User: The target is ribosome-binding factor A from Bacteroidota.

Target sequence: MDASRLDRLERQVQKDLAEIFREIAQNQFRGIVFTVTRVRISPDLSIGRVNISLFPVKDKALVLDWIKEHGSLIKDRLVRKMKGSLRKVPDFYFYLDESVDAEAEIDRILKEGGDSPIK

Starting minibinder sequence: SAENRRLVALARGLLRIFRNKYRSMREDAAATDDPVFKEMYLEEAERAERNIGKSLFLIRRYQ

The two are predicted to dock like this:
Amino acid sequence: MDASRLDRLERQVQKDLAEIFREIAQNQFRGIVFTVTRVRISPDLSIGRVNISLFPVKDKALVLDWIKEHGSLIKDRLVRKMKGSLRKVPDFYFYLDESVDAEAEIDRILKEGGDSPIK
Amino acid sequence: SAENRRLVALARGLLRIFRNKYRSMREDAAATDDPVFKEMYLEEAERAERNIGKSLFLIRRYQ
Repeated sequence: MDASRLDRLERQVQKDLAEIFREIAQNQFRGIVFTVTRVRISPDLSIGRVNISLFPVKDKALVLDWIKEHGSLIKDRLVRKMKGSLRKVPDFYFYLDESVDAEAEIDRILKEGGDSPIK
Repeated sequence: SAENRRLVALARGLLRIFRNKYRSMREDAAATDDPVFKEMYLEEAERAERNIGKSLFLIRRYQ
């Protein structure tokens, strides 16, 4: 698949996965915001890599493990949303995007280190 | 001190996270023709770049 078609596919999958995860949050994980931050699909359509950020949550591994365990459900919903646009459905792998919590942590350290403008 | 070494180690871990984020967002911005996603990725790259700076500041301060 050429680069332009792959780009359009990745952006469409990113949009559709965002909606699917919003529904999952409403039904299974109230109060957690799921953000799909990255989708990359191999040119042969065999593999899809998805990065997700979760906020606010203490046990991110629990939520990520749930996502991995329900991969077939997520794939089924994606296929239905895309209405046959995918000739081949990739095997999706899900990874935590840690940058949101990392940003909160660096900001907390800077504030508590006495460099805060507010005293 | 032990606390300073702990803070530097923590900041180095955060630096790795932000550098990976920066690289990924720059790659995705360059790869996409969708102007909405491109702008979003560039904004996320800038945010990661600022956090790289914060992480380096902590390392310099406490090493």

All structures and outcomes here are model predictions, with no experimental testing behind them.

Are I17L and Y41D together predicted to weaken the binder's interaction with the target?

Expert: Yes, the modelled interaction weakens sharply. In the binder's first helix, L17 rests against the target's E98, S99 and A102, as I17 does. In the second, the short D41 loses the hydrogen bonds Y41 makes to the target's R11 and Q14. That is the likelier cause, though the substitutions are not separated. The starting design remains the lead.

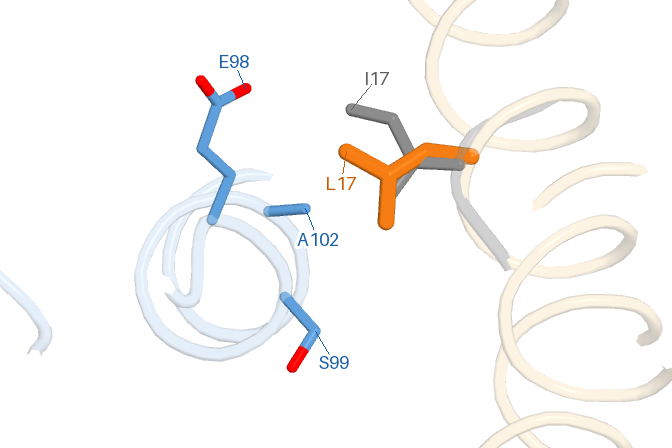
I17L beside the target's E98, S99 and A102, with the old side chain gray, the new one orange and target residues blue. The close-ups each come from a single predicted structure, whose polar contacts are dashed; a bond that most other predictions lack is treated as absent in the text.

User: What happens to predicted affinity when T32V is introduced into the binder?

Expert: Predicted affinity falls. T32, in the loop between the helices, hydrogen-bonds to the target's D7. Valine is similar in size and still touches D7, but has no hydroxyl to offer the carboxylate. The backbone hydrogen bond from the binder's D33 to D7 also disappears, suggesting that this loop depends on polar anchoring.

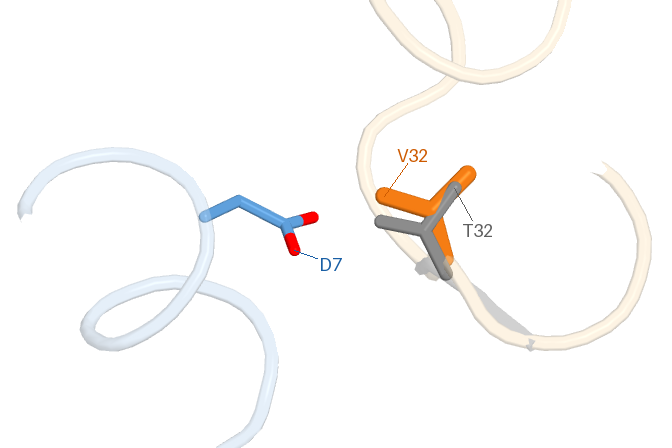
T32V beside the target's D7.

User: Tell me whether the K21H variant gains or loses affinity in the model.

Expert: It loses a great deal of predicted affinity. From the first helix, K21 forms a salt bridge with the target's D97 and a hydrogen bond with S99. Histidine merely rests against S99, probably because it is shorter and mostly uncharged.

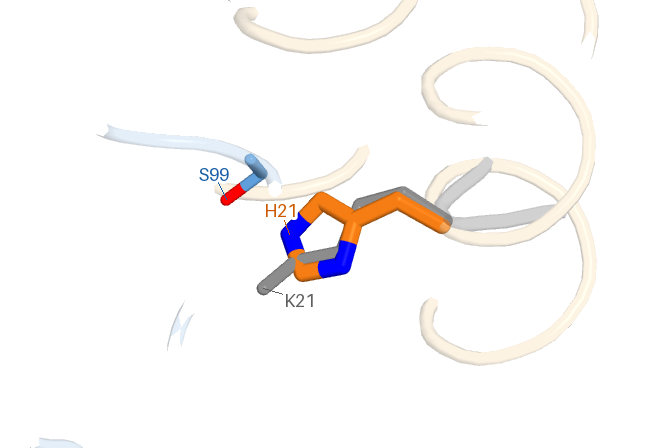
K21H beside the target's S99.

User: Assess whether the variant with M25L and E27D is likely to gain or lose affinity.

Expert: It is predicted to lose affinity. In the first helix, M25 only grazes the target's T37 and R38, and L25 has no lasting contact. D27 keeps the charge of E27 but loses its salt bridge to R38, plausibly because it is one carbon shorter. Either substitution could contribute.

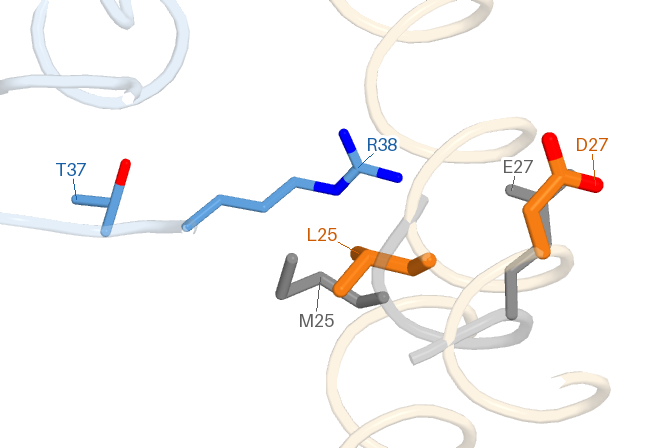
E27D and M25L near the target's T37 and R38.

User: Is the design with D28Q and R47H predicted to outperform the current lead at binding?

Expert: No, it underperforms badly in the model, which cannot place it on the target with confidence. In the lead, the first helix's D28 forms salt bridges with the target's R38 and R40, and the second helix's R47 forms one with E103. Removing both charges may cost two anchors, but the new contacts are unknown.

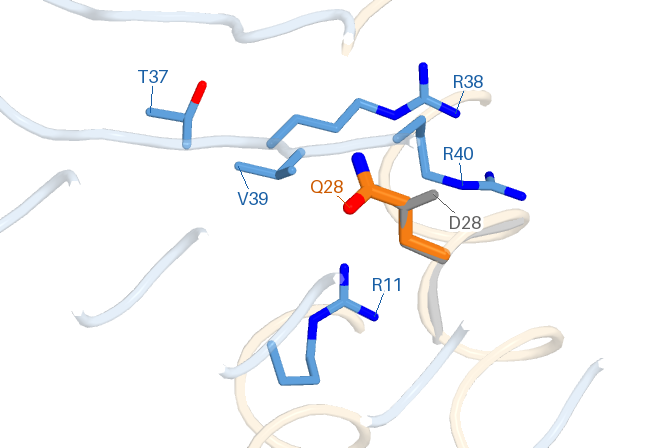
D28Q, laid onto the earlier design's pose, near the target's R11, T37, R38, V39 and R40.

User: Does L42Q weaken the modelled interaction?

Expert: No, the predicted interaction tightens, and this design becomes the current lead. Neither leucine nor glutamine at this second-helix position keeps contact with the target, so the interface does not explain the gain. A polar residue may simply suit the binder better here.

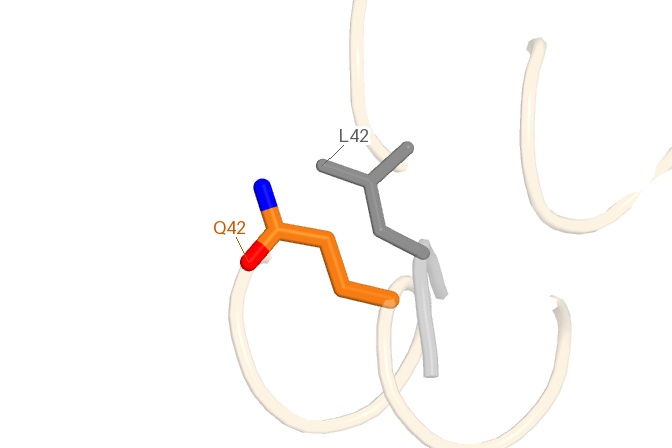
L42Q, with no target residue close enough to draw.

User: What happens to computed affinity when D28S is added?

Expert: Computed affinity falls steeply. The small, neutral serine loses both salt bridges to the target's R38 and R40. The binder shifts, and its S24 and E27 lose hold of R38 while T32 loses its hydrogen bond to the target's D7. D28 appears to hold this whole region in place.

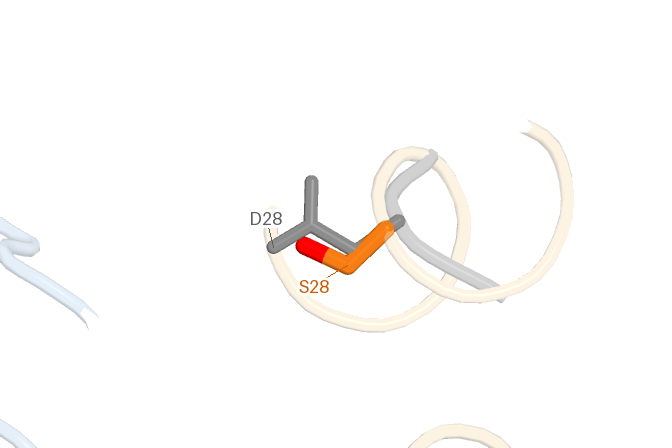
D28S, with no target residue close enough to draw.

User: Tell me whether R23D with S24A gains or loses predicted affinity.

Expert: It gains predicted affinity, and both substitutions join L42Q in the current lead. Position 23 stays clear of the target, and A24 lies against the target's R38 as S24 does, so their contacts offer little explanation. Alanine may stabilize the first helix, or the added negative charge may suit the target's nearby arginines. Neither substitution can be credited alone.

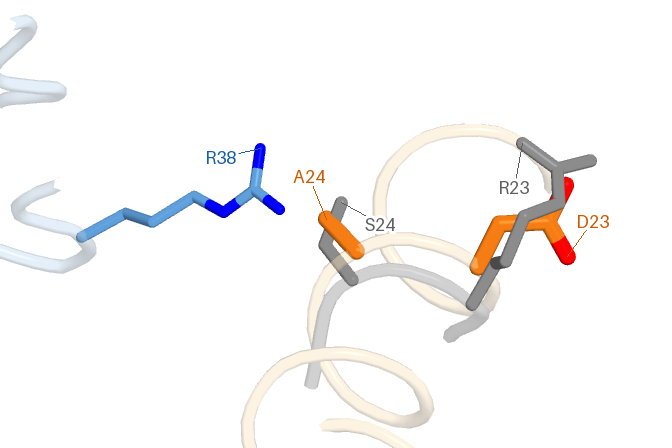
S24A and R23D near the target's R38.

User: Assess whether M25K with D28S is likely to gain or lose affinity.

Expert: A large loss is predicted. The lead's M25 leans on the target's R38, whereas K25 only brushes T37 and adds positive charge to an arginine-rich area. S28 hydrogen-bonds to the target's R40 but replaces two salt bridges. The result fits the loss from D28S alone, leaving the share of M25K uncertain.

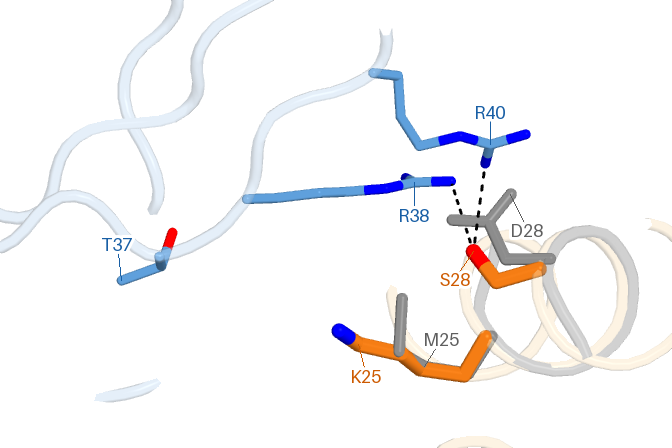
D28S and M25K near the target's T37, R38 and R40.

User: Does the variant with A24E and K54Q outperform the current lead in predicted binding?

Expert: No, it is predicted to underperform. E24 gains a salt bridge to the target's R38 and a hydrogen bond to the target's N51. In the second helix, Q54 still lies on the target's I106 and L110 but lacks the salt bridge from K54 to D107. That loss may outweigh the gains, or glutamate may fit less well than its contacts suggest.

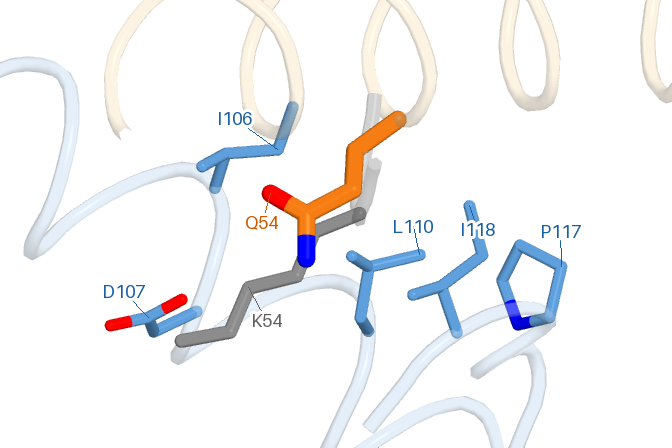
K54Q beside the target's I106, D107, L110, P117 and I118.

User: Is F37Q expected to weaken the interaction?

Expert: Yes, it greatly weakens the predicted interaction. In the second helix, F37 spreads across the target's R11, Q14 and K15, while glutamine touches only R11. The binder's Y41 also loses its hydrogen bond to Q14. These polar target residues have hydrocarbon stems, which a broad ring probably covers better.

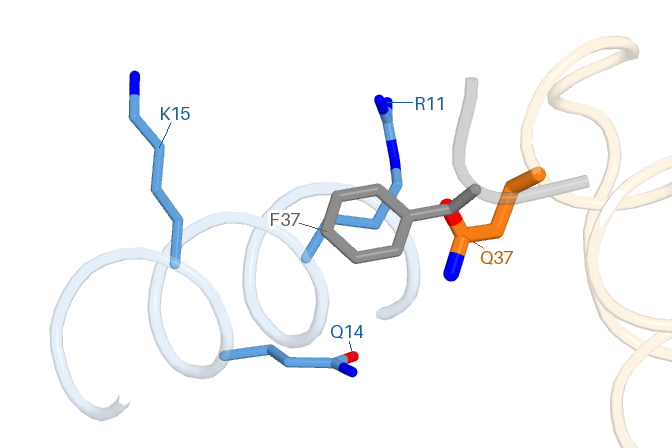
F37Q beside the target's R11, Q14 and K15.

User: What happens to modelled affinity with K21Q?

Expert: Modelled affinity drops sharply. Like histidine, glutamine touches the target's S99 but loses the hydrogen bond to it and the salt bridge to D97. The binder's A24, M25 and D28 also stop nestling against the target's R38. Both replacements suggest that position 21 needs a long, positively charged side chain.

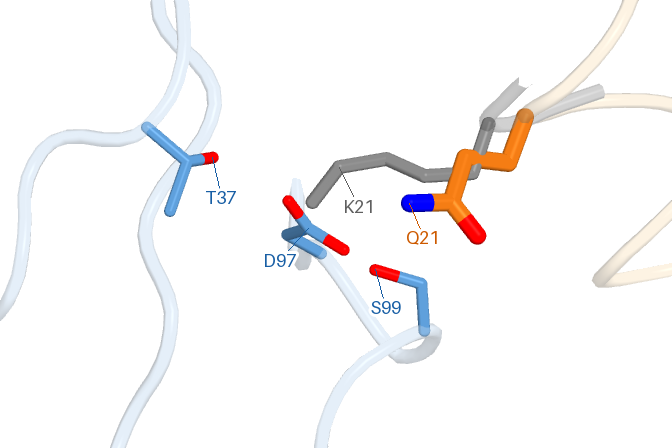
K21Q near the target's T37, D97 and S99.

User: Tell me whether L10Y with F57V gains or loses affinity in the predictions.

Expert: Neither; predicted affinity is about the same, so the lead stays. In the first helix, Y10 keeps leucine's contact with the target's I109, reaches P117 and hydrogen-bonds to E105. In the second, V57 only skims the target's L110, whereas F57 rests on L110 and D115. The effects may cancel, or both may be small.

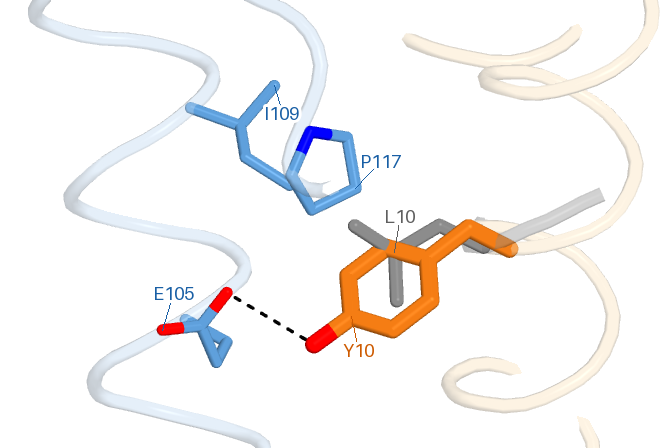
L10Y beside the target's E105, I109 and P117.

User: Assess whether F37Y is likely to gain or lose affinity.

Expert: Likely neither; predicted affinity holds, and the lead keeps F37. Tyrosine covers the target's R11, Q14 and K15 as phenylalanine does, and its extra hydrogen bond to the K15 backbone brings no clear benefit. Set beside F37Q, this suggests the ring is what counts.

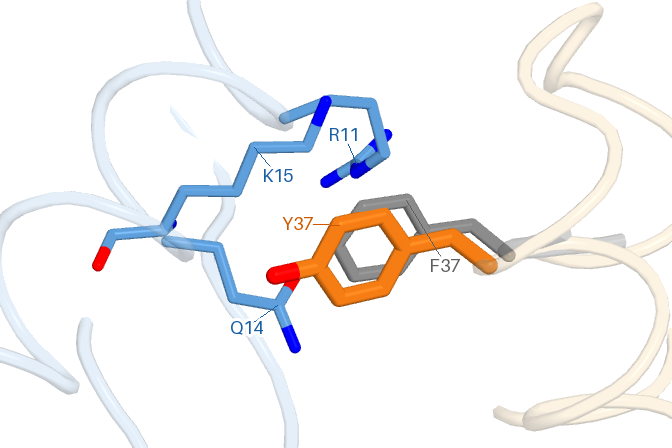
F37Y beside the target's R11, Q14 and K15.

User: Is F18I with E27Q predicted to outperform the current lead?

Expert: No, its modelled binding is much weaker. In the first helix, F18 sits against the target's A102, E103 and I106, but the smaller isoleucine misses I106. Neutral Q27 gives up the lead's salt bridges to the target's R38 and R40. Lost hydrophobic contact and lost charge pairing are both plausible causes.

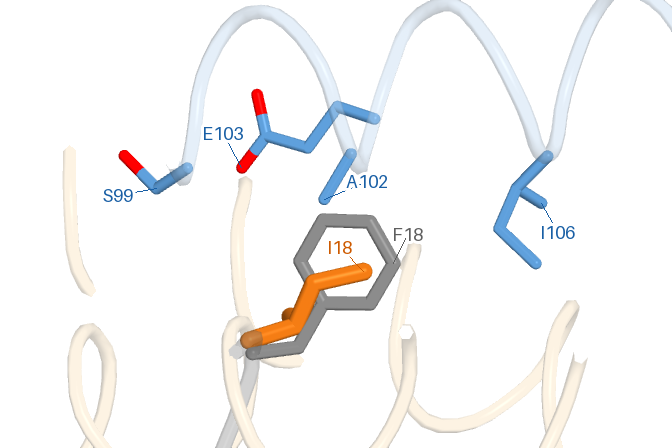
F18I beside the target's S99, A102, E103 and I106.

User: Does F57I weaken the computed interaction?

Expert: No, the computed interaction is essentially unaffected, and the lead is unchanged. Isoleucine loses phenylalanine's contact with the target's D115 and hardly reaches L110. As valine behaves similarly alongside L10Y, the ring at position 57 seems to contribute little.

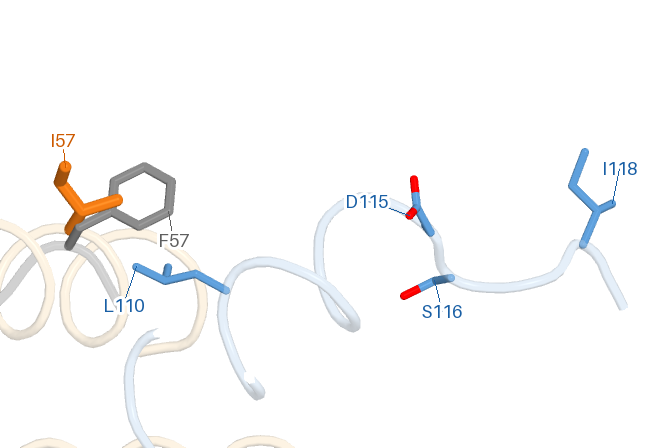
F57I near the target's L110, D115, S116 and I118.

User: What happens to predicted affinity when D34N is introduced?

Expert: Predicted affinity falls a long way. In the binder's loop, D34 lies against the target's R11, while N34 leaves it and only grazes D7. The binder's D33 also loses its backbone hydrogen bond to D7. The side chains are nearly the same shape, so the negative charge probably matters, either attracting R11 or shaping the loop.

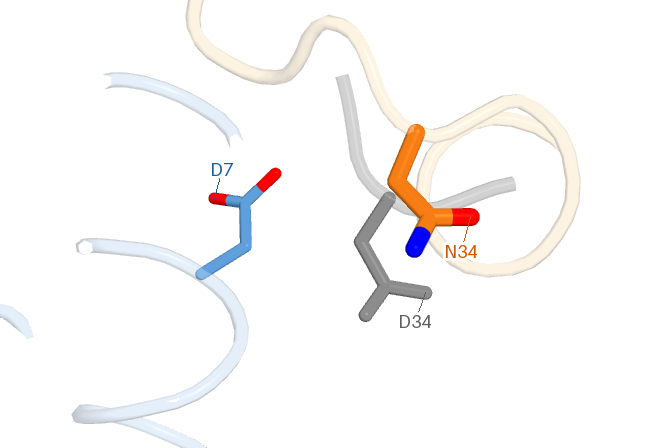
D34N near the target's D7.

User: Tell me whether E27M with K54E gains or loses modelled affinity.

Expert: It loses modelled affinity heavily. Nonpolar M27 abandons the salt bridges to the target's R38 and R40. E54 still touches the target's I106 and L110, but puts a negative charge beside D107, where lysine forms a salt bridge. Both changes look unfavorable, though their shares are unknown.

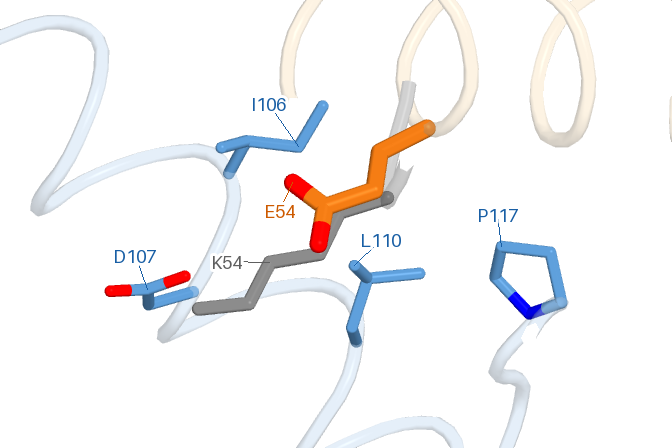
K54E beside the target's I106, D107, L110 and P117.

User: Which design is best overall?

Expert: The lead carrying R23D, S24A and L42Q, which has a confidently modelled interface and is predicted to bind far better than the starting design.

Final sequence: SAENRRLVALARGLLRIFRNKYDAMREDAAATDDPVFKEMYQEEAERAERNIGKSLFLIRRYQ

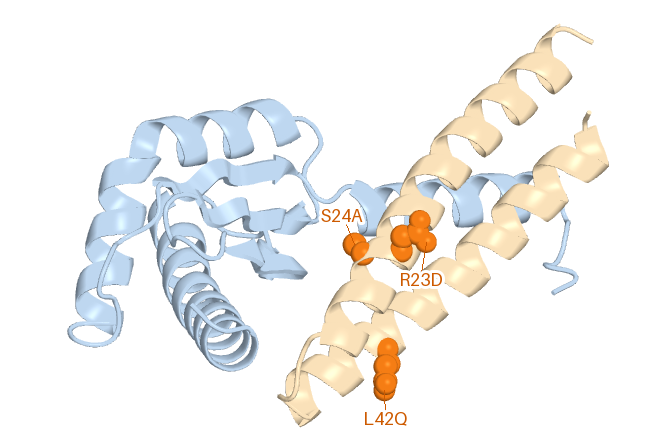
The final complex, with the target pale blue, the binder pale orange and side chains that differ from the start as orange spheres.

User: What does this target want from a binder?

Expert: The predictions favor matched charges around a hydrophobic patch. The binder's L10, L14, I17, F18 and L58 cover the target helix bearing A102, I106, I109 and L110. Single substitutions give the clearest support for lysine at binder position 21 facing D97 and S99, an acid at 28 facing R38 and R40, a hydroxyl at 32 for D7, aspartate at 34 near R11, and an aromatic ring at 37 over R11, Q14 and K15. Paired substitutions suggest, less firmly, keeping the binder's F18, E27, Y41, R47 and K54.

The predictions disfavor neutralizing or reversing those charges, or removing the rings at 18, 37 and 41. Position 57 tolerates a smaller hydrophobic residue, and extra hydrogen bonds alone promise little. The computed gains come from Q42 and the D23 and A24 pair, which leave the existing anchors intact.